Sequential edits to an antibody Fv directed at an acylphosphatase

The target is an acylphosphatase from the Parcubacteria group, and the sequence shown may be one domain of it.

Target sequence: MERMFFRVIGLVQGVFFRESARTVAKSLGITGFVRNDADGSVVITAEGNGEALQKLEEWCKKGTEWSRVDRVESRKDTATGEFTGFEIR

Starting antibody Fv, each chain numbered sequentially: VH: EVQLVESGGGLMRPGGSLKLSCAASGFISGDSRESWVRQTPEKRLEWVAYILQRNGRTYYADTEKGRFTISRDNAKNTLYLQLSSLKIEDTAMYYCVRLDEDTPGKFYWGQGTSVTVSS VL: DIKMTQSPSSMYASLGERVTFTCKASQDIEFWLSWFQQRPGKSPKTLIYRADELADGVPSRFSGSGSGQDYSLTISSLEYEDMGVYFCLQLKKKTATFGGGTKLELK

Predicted structure:
Amino acid sequence: MERMFFRVIGLVQGVFFRESARTVAKSLGITGFVRNDADGSVVITAEGNGEALQKLEEWCKKGTEWSRVDRVESRKDTATGEFTGFEIR
Amino acid sequence: EVQLVESGGGLMRPGGSLKLSCAASGFISGDSRESWVRQTPEKRLEWVAYILQRNGRTYYADTEKGRFTISRDNAKNTLYLQLSSLKIEDTAMYYCVRLDEDTPGKFYWGQGTSVTVSS
Amino acid sequence: DIKMTQSPSSMYASLGERVTFTCKASQDIEFWLSWFQQRPGKSPKTLIYRADELADGVPSRFSGSGSGQDYSLTISSLEYEDMGVYFCLQLKKKTATFGGGTKLELK
């Protein structure tokens, strides 16, 4: 089990990015959460297998039909196993 | 308690105009899709238009493009639908529908306001 | 636009029966499908979102399934209050579309 942090930068708030990320994460068996950050970005903390986390990152680079994703910053973190599902915060 | 209350429906002649309102109360999210959905006399549901609350961008069904205008008054927390060039086919119950990103899957529906277009 | 085709258009069923409705999309909608119930004279009510997630307050006898273009709603044991019309809705594209509905009547 691996853990990733993603920061998604662009026109990404108020465009159903969080709900879409949750749907993708669930389909990939990923746990964690997604939230809007005060700087206008969307941030994700995600735990799962490495292939699933890579697929989630690839999706984040595309976003929703309503969004414009300028870039995705990522960081590997130590997995904790603390999450039981994937939440919108 | 959350509420959506539509108003402004009525009986109109073809070619007329009408402005529907939907007053929202009790909602706390700023990340919503606010929509007008109509139900025809044949009971078919049609998504007419929606607006994204945060950025104000609007989207219209192809068949209504150019005749209807969706808008929002943020201070009054009220959604509008301006119907213009009305046709008999626009006869329907018009519902205000809200979907908040913070509460996925929760569609809030108003009670509807009736629009009848006849000559 | 994505066309949504519901089957059957109407159905008669008895109390306690297992009932399944289908909804087919003209293209892959990636689980972006909701199910609604409309009782006579009432506004629609959400049953299922994202294909298989039960909305709050909806009885567990309702379940959703499917992927890609093909989705189903199942009532495991029909109750009297379940009579009404059932609609599916896709939210994958900017232009959301409803299915034509399935009317469920007591036999």

Every structure and every effect on binding described here is computed; none has been measured.

(1) The first mutant carries heavy-chain Asp31Gln/Arg57Met and light-chain Glu53Asp, and is predicted to bind far more weakly than the starting design, which remains the current lead. In that lead, heavy-chain Asp31 packs against target Gly14, forms a salt bridge with target Arg18 and hydrogen-bonds to target Asn36. Heavy-chain Arg57 hydrogen-bonds to the backbone of target Trp66, and light-chain Glu53 pairs with target Arg22 and Lys26. The model finds no trustworthy placement for the mutant, so its new contacts cannot be read. Glutamine carries no charge to offer Arg18, which may contribute, but the three edits are not separated.

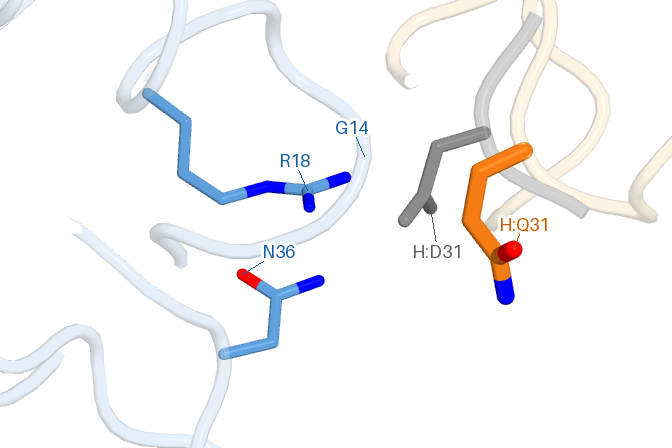
Heavy-chain Asp31Gln near target Gly14, Arg18 and Asn36, with the old side chain in gray, the new one in orange and the target's residues in blue. Here and below, any dashes link polar atoms that lie close in one sampled model; the description keeps to bonds found in a majority of the models.

(2) Heavy-chain Asp31Tyr/Ser32Thr/Tyr59Leu follows, and it too ranks far worse than the current lead, which is kept. Besides the Asp31 contacts already described, the lead has heavy-chain Ser32 grazing target Phe16 and heavy-chain Tyr59 packing on target Trp66. Again the predicted pose is too uncertain to show what replaces them. Tyrosine at 31 cannot supply the negative charge that faces target Arg18, a plausible part of the predicted loss, though the other two edits may share in it.

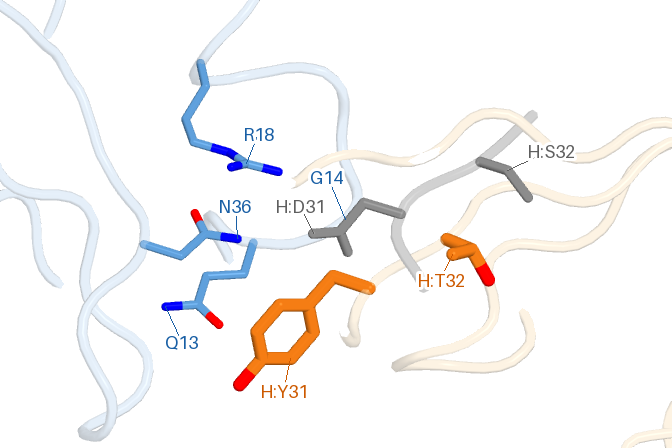
Heavy-chain Asp31Tyr and Ser32Thr near target Gln13, Gly14, Arg18 and Asn36.

(3) Heavy-chain Asp102Arg is a single edit, so its effect stands alone: predicted affinity decreases, and the edit is dropped. In the current lead, Asp102 forms a salt bridge with target Arg18. The arginine that replaces it still packs against Arg18, but now sets one positive charge beside another. The likely reason for the predicted loss is this exchange of attraction for repulsion.

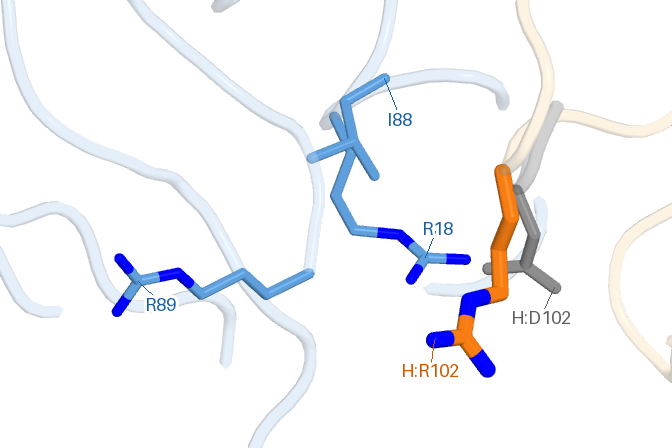
Heavy-chain Asp102Arg near target Arg18, Ile88 and Arg89.

(4) The mutant with heavy-chain Ser32Pro/Leu99Arg and light-chain Lys93Leu ranks far worse, leaving the current lead in place. There, heavy-chain Leu99 packs on target Phe16 and light-chain Lys93 forms a salt bridge with target Glu65, while heavy-chain Ser32 makes only marginal contact with Phe16. No reliable interface is predicted for the mutant. Arginine is a poor match for the apolar ring of Phe16, and leucine cannot pair with Glu65; either change could contribute, but the trial cannot say which matters most.

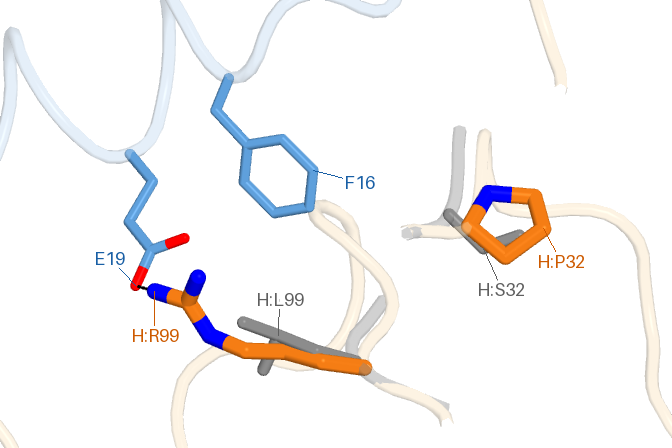
Heavy-chain Leu99Arg and Ser32Pro near target Phe16 and Glu19.

(5) With heavy-chain Asp100Ile/Glu101Asn and light-chain Glu53Gln, a large loss of affinity is predicted, and none of the edits is carried forward. Heavy-chain Glu101 is among the busiest residues of the current lead: it packs on target Phe16 and Arg18, forms a salt bridge with Arg18, and hydrogen-bonds to the backbone of target Phe17, Arg18 and Glu19. Asp100 merely approaches Phe16, and light-chain Glu53 pairs with target Arg22 and Lys26. The mutant's pose is not dependable. Asparagine and glutamine are both uncharged, so the loss of salt bridges is a reasonable, if unproven, explanation.

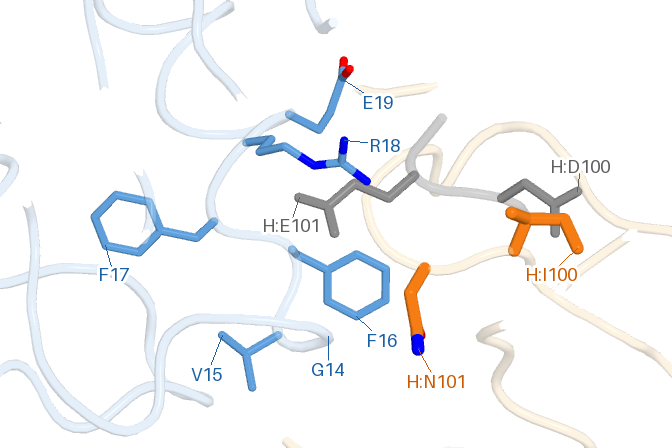
Heavy-chain Glu101Asn and Asp100Ile near target Gly14, Val15, Phe16, Phe17, Arg18 and Glu19.

(6) Heavy-chain Ser32Lys/Leu99Ile/Asp100Glu is predicted to bind more weakly than the current lead, which stands. None of the three new side chains keeps a steady contact with the target, so the packing of Leu99 on target Phe16 disappears. Heavy-chain Glu101 shifts, gaining hydrogen bonds to the backbone of target Val15 and Phe16 but losing the one to Phe17. Heavy-chain Asp31 loses both its salt bridge with target Arg18 and its hydrogen bond to target Asn36. These combined losses may outweigh the gains.

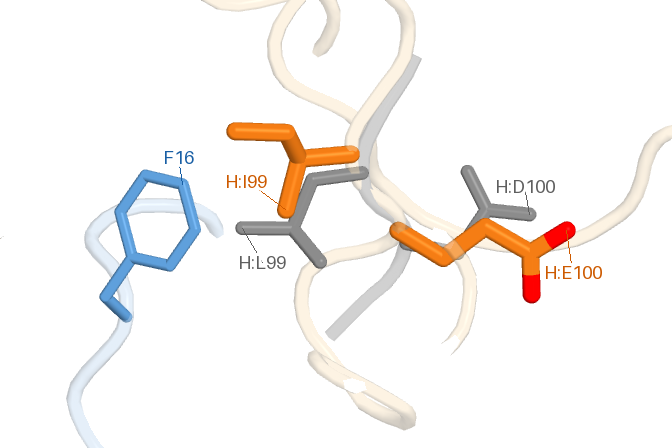
Heavy-chain Leu99Ile and Asp100Glu near target Phe16.

(7) Heavy-chain Pro104Ile joined with light-chain Tyr49Arg/Lys94His also ranks worse, and the current lead is unchanged. Heavy-chain Ile104 packs on target Glu19 and Ile88 just as proline does. Light-chain His94 keeps the packing on target Glu65 and Trp66, and the hydrogen bond from its own backbone to Glu65, but loses the side-chain hydrogen bond that Lys94 makes to the backbone of Glu65. Light-chain Arg49 meanwhile comes close to target Arg22, and this like-charge approach may add to the predicted loss.

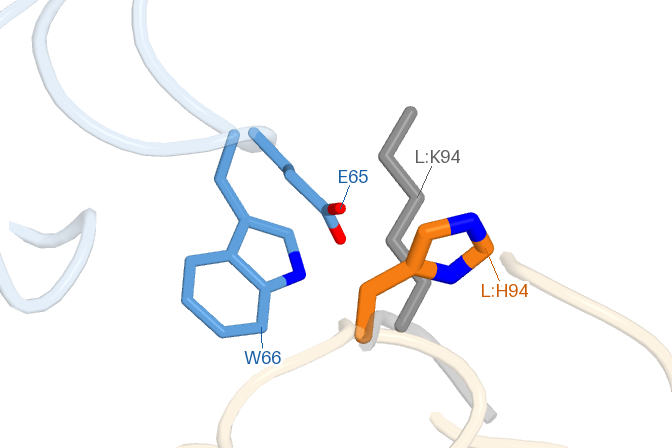
Light-chain Lys94His near target Glu65 and Trp66.

(8) Heavy-chain Tyr50Ser/Asp102Tyr with light-chain Asp52Glu is expected to reduce affinity strongly, so the current lead is retained. Its heavy-chain Tyr50 hydrogen-bonds to target Trp66 and its heavy-chain Asp102 pairs with target Arg18; light-chain Asp52 only just reaches target Lys26. The modelled complex is too unsure to reveal the new contacts. Tyrosine at 102 removes the negative charge facing Arg18, which fits the weaker prediction for arginine there, but the edits cannot be weighed separately.

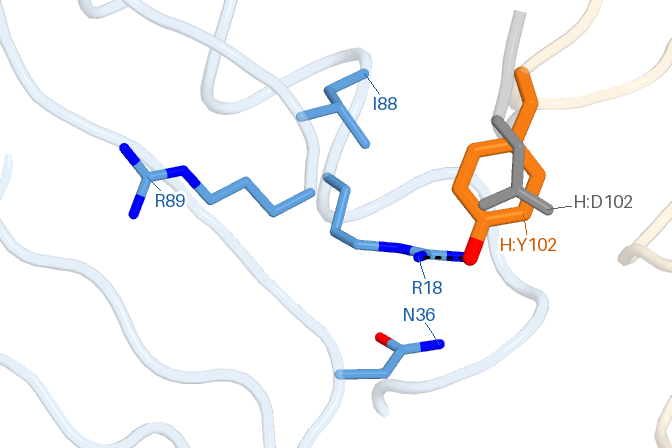
Heavy-chain Asp102Tyr near target Arg18, Asn36, Ile88 and Arg89.

(9) Heavy-chain Arg33Met/Leu52Phe with light-chain Ala96Met ranks better, and this mutant becomes the current lead. Heavy-chain Met33 still packs on target Phe16, as Arg33 does. Heavy-chain Phe52 keeps Leu52's packing on target Trp66 and extends it to target Val15 and Phe16. Light-chain position 96 has no steady target contact before or after. Elsewhere, heavy-chain Tyr50 now packs on Trp66 and light-chain Arg50 on target Glu19. The broader apolar and aromatic contact at 52 may help, though the predicted gain belongs to the three edits together.

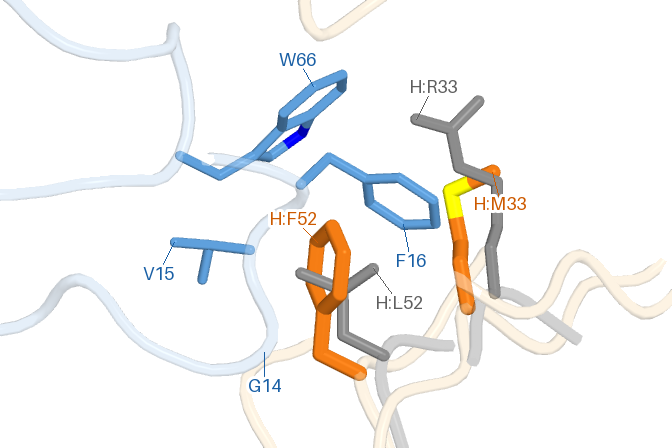
Heavy-chain Leu52Phe and Arg33Met near target Gly14, Val15, Phe16 and Trp66.

(10) Light-chain Phe31Tyr, tested alone, is predicted to bind more tightly and is added to the current lead. Neither phenylalanine nor tyrosine touches the target steadily here. The changes appear in the heavy chain instead: Glu101 gains a hydrogen bond to the backbone of target Val15, Asp102 packs on target Ile88 and Pro104 packs on target Phe16. Light-chain Glu53 loses its salt bridge with target Arg22. How the edit produces these shifts is not evident from the contacts.

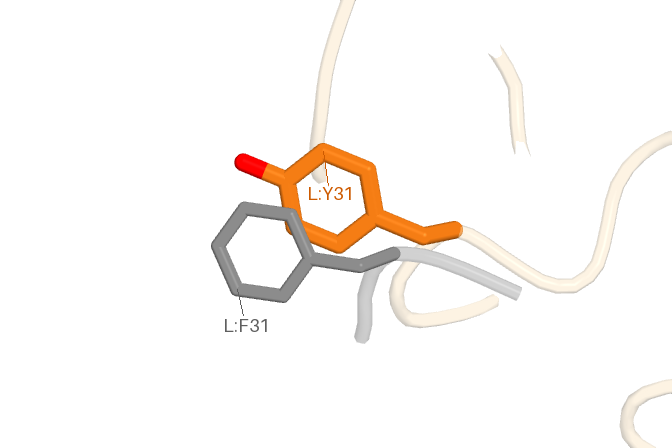
Light-chain Phe31Tyr, with no target residue close enough to be drawn.

(11) Heavy-chain Gln53Leu/Leu99Met with light-chain Leu91Met brings a further predicted gain, and all three edits enter the current lead. Heavy-chain Met99 packs on target Phe16 as Leu99 does, while heavy-chain Leu53, like the glutamine before it, has no steady target contact. Light-chain Leu91 barely reaches target Trp66, whereas Met91 packs on Phe16. That added apolar contact is a plausible contributor, but the trial does not isolate it.

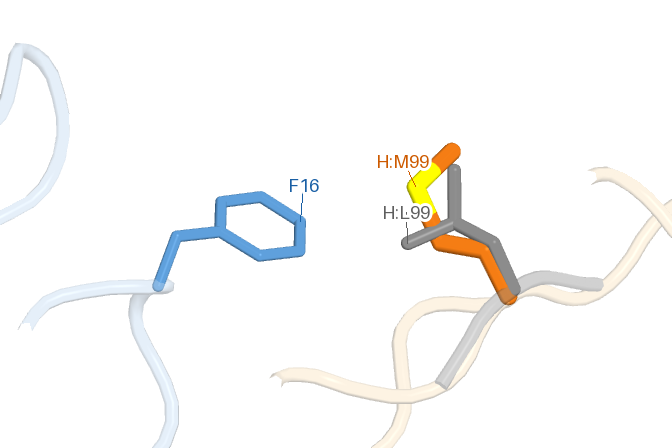
Heavy-chain Leu99Met near target Phe16.

(12) For heavy-chain Arg54Trp/Arg57Ser with light-chain Tyr31Asp, predicted affinity decreases, and the current lead is kept. Its heavy-chain Arg54 hydrogen-bonds to target Gln13 and packs on Gln13 and Gly14; Trp54 retains only the packing on Gln13. Heavy-chain Ser57 loses the light touch that Arg57 has on target Leu11 and Trp66. Light-chain Asp31 no longer packs on target Thr23, as Tyr31 does in this lead. The reduced contact at all three positions may together account for the result.

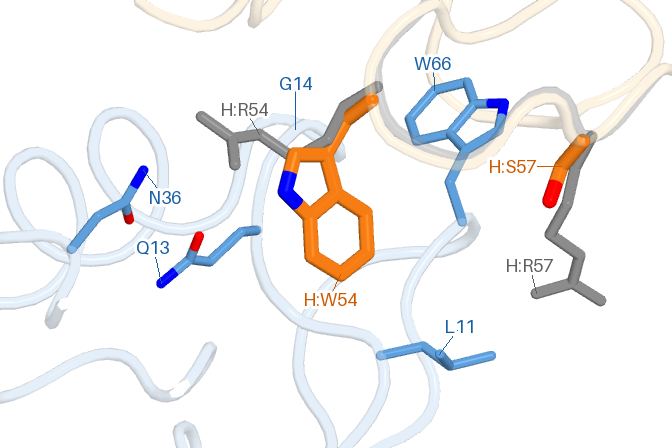
Heavy-chain Arg54Trp and Arg57Ser near target Leu11, Gln13, Gly14, Asn36 and Trp66.

(13) Heavy-chain Ile28Thr leaves predicted affinity about the same, and the current lead does not change. Position 28 has no steady contact with the target before or after the edit. The model does lose the heavy-chain Asp31 salt bridge with target Arg18 and the packing of light-chain Trp32 on target Phe16, yet the ranking hardly moves. The contacts alone do not explain why.

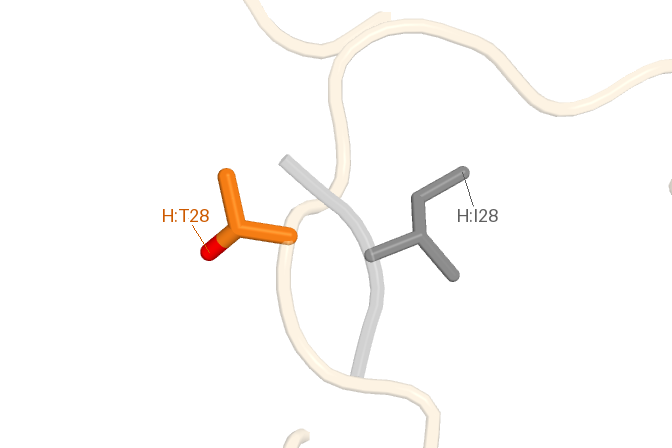
Heavy-chain Ile28Thr, with no target residue close enough to be drawn.

(14) Heavy-chain Asp31His/Phe52Ala/Arg54Lys ranks far worse, and the current lead remains. His31 loses the salt bridge with target Arg18. Ala52 only skims target Gly14, where Phe52 packs on target Val15, Phe16 and Trp66. Lys54 still packs on target Gln13 but gives up the hydrogen bond to it and the contact with Gly14. New hydrogen bonds from heavy-chain Tyr59 to the backbone of Trp66 and from Glu101 to target Asn36 do not rescue the prediction. Alanine's small size probably matters, but so may the other two edits.

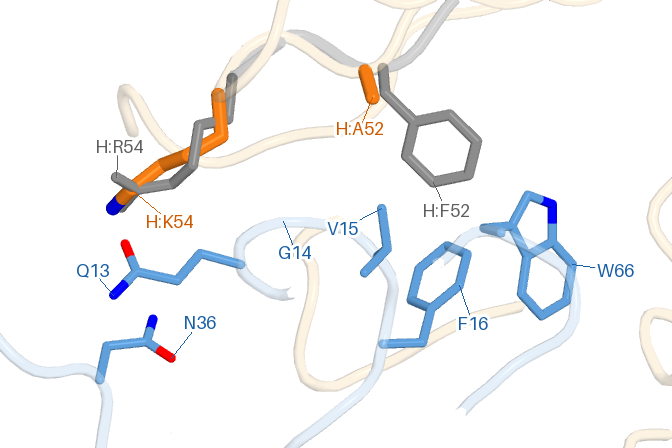
Heavy-chain Arg54Lys and Phe52Ala near target Gln13, Gly14, Val15, Phe16, Asn36 and Trp66.

(15) Light-chain Ile29Val is predicted to bind about as tightly as the current lead, and is not adopted. Neither side chain has a steady contact with the target, and no other contact is seen to change. A small trim of one apolar residue to another, away from the interface, is consistent with this level result.

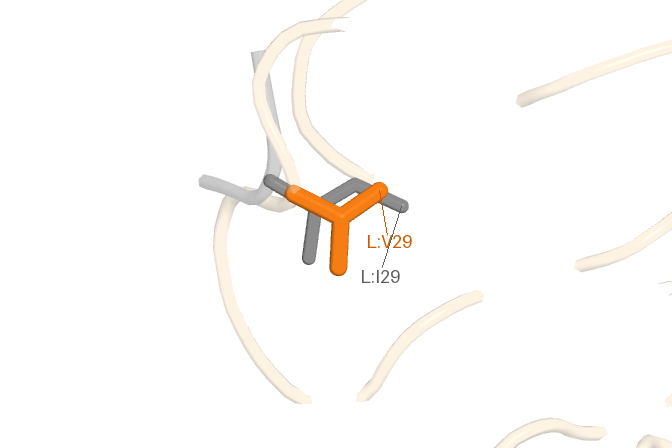
Light-chain Ile29Val, with no target residue close enough to be drawn.

(16) Heavy-chain Phe107Asp likewise produces no clear change in predicted affinity, so the current lead stays. Position 107 does not contact the target steadily in either form. Around it, heavy-chain Met99 loses its packing on target Phe16 and Glu101 its hydrogen bond to the backbone of target Val15, while heavy-chain Asp31 gains a hydrogen bond to target Asn36 and light-chain Glu53 a salt bridge with target Lys26. These gains and losses may roughly balance.

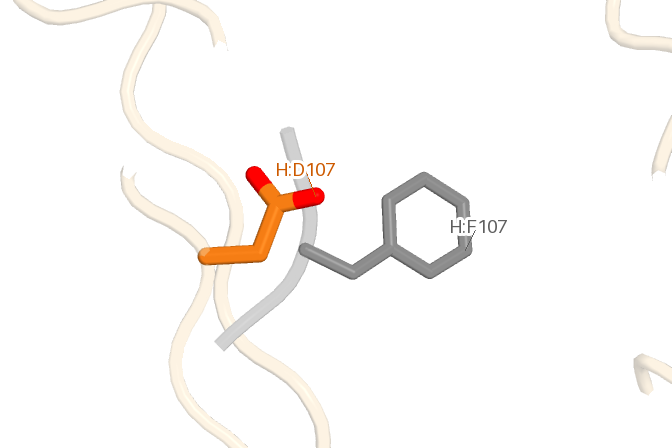
Heavy-chain Phe107Asp, with no target residue close enough to be drawn.

(17) Heavy-chain Phe52Glu, on its own, ranks about level with the current lead and is not carried forward. Glu52 only brushes target Gly14, Val15 and Trp66, in place of the phenylalanine's firm packing on Val15, Phe16 and Trp66. In partial exchange, heavy-chain Met33 packs on Trp66, Asn55 hydrogen-bonds to the backbone of target Gln13 and Arg57 packs on target Leu11. Such compensation may explain why losing the aromatic ring costs so little here.

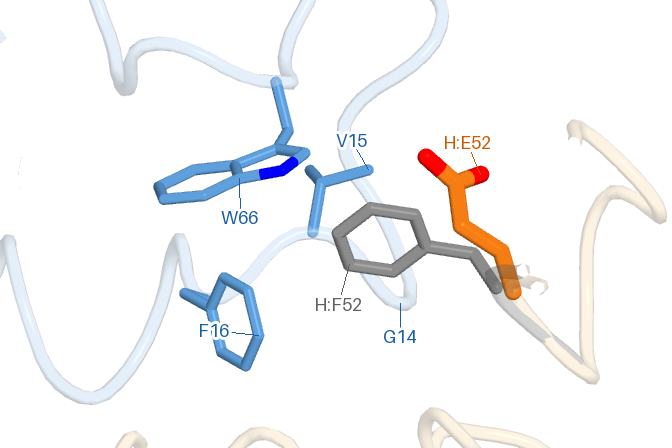
Heavy-chain Phe52Glu near target Gly14, Val15, Phe16 and Trp66.

(18) Heavy-chain Phe52Glu returns with light-chain Arg50Tyr/Met91Ile, and this mutant is predicted to bind far more weakly than the current lead, which is retained. Light-chain Tyr50 keeps the packing on target Glu19 and gains packing and a hydrogen bond at target Thr23, but cannot keep Arg50's salt bridge with Glu19. Light-chain Ile91 only grazes target Trp66, losing Met91's packing on target Phe16. Because Phe52Glu alone is nearly neutral, the large predicted loss seems to need the light-chain edits, singly or in combination.

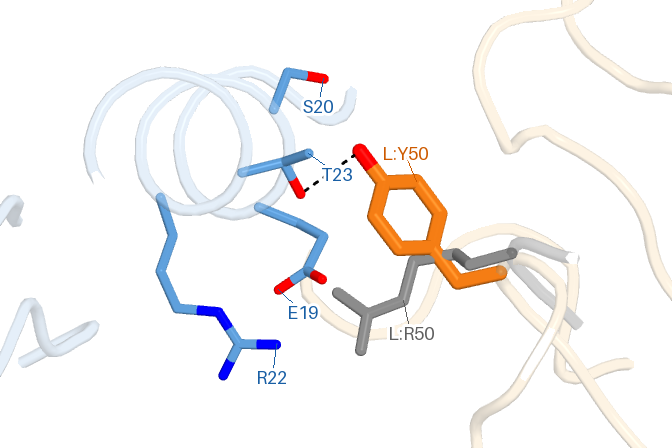
Light-chain Arg50Tyr near target Glu19, Ser20, Arg22 and Thr23.

The best design overall is therefore the mutant from paragraph 11, which ranks far better than the starting Fv. It carries heavy-chain Arg33Met/Leu52Phe/Gln53Leu/Leu99Met and light-chain Phe31Tyr/Leu91Met/Ala96Met.

Final antibody Fv: VH: EVQLVESGGGLMRPGGSLKLSCAASGFISGDSMESWVRQTPEKRLEWVAYIFLRNGRTYYADTEKGRFTISRDNAKNTLYLQLSSLKIEDTAMYYCVRMDEDTPGKFYWGQGTSVTVSS VL: DIKMTQSPSSMYASLGERVTFTCKASQDIEYWLSWFQQRPGKSPKTLIYRADELADGVPSRFSGSGSGQDYSLTISSLEYEDMGVYFCLQMKKKTMTFGGGTKLELK

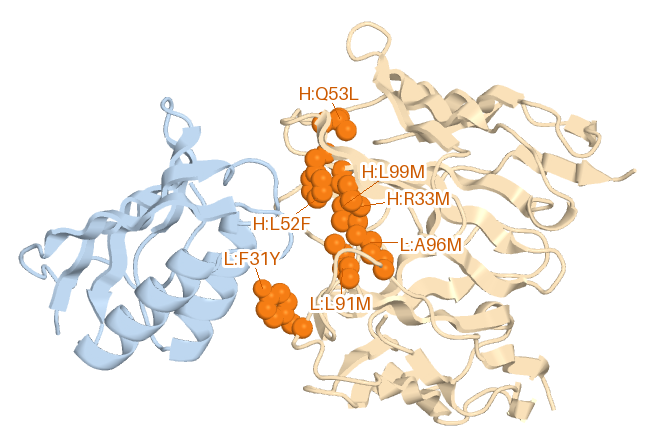
The whole final complex, with the target in pale blue, the binder in pale orange and the side chains that differ from the start shown as orange spheres.

Taken together, the predictions favor a binder that meets two kinds of surface on this target. Around target Arg18 they favor negative charge from the heavy chain. Asp102 has the clearest support, since arginine alone weakens the prediction there; Asp31 and Glu101 fit the same pattern, but were replaced only alongside other edits. Around target Phe16 and Trp66 they favor apolar or aromatic side chains: methionine at heavy-chain 33 and 99 and light-chain 91, with tyrosine at heavy-chain 50 and 59. Phenylalanine at heavy-chain 52 makes broad contact, yet glutamate alone costs little, so that position is helpful rather than proven essential.

Heavy-chain Arg54 suits target Gln13 and Gly14, and light-chain Arg50 suits target Glu19, as do light-chain Lys93 and Lys94 near target Glu65; the support for all four comes from combined edits. Light-chain Tyr31 is favored by a single edit, although its benefit is not explained by direct contact. Heavy-chain 28 and 107 and light-chain 29 tolerate the changes tried. What the predictions advise against is positive charge facing Arg18, and, more tentatively, charge against Phe16 at heavy-chain 99 or the loss of several anchoring contacts at once.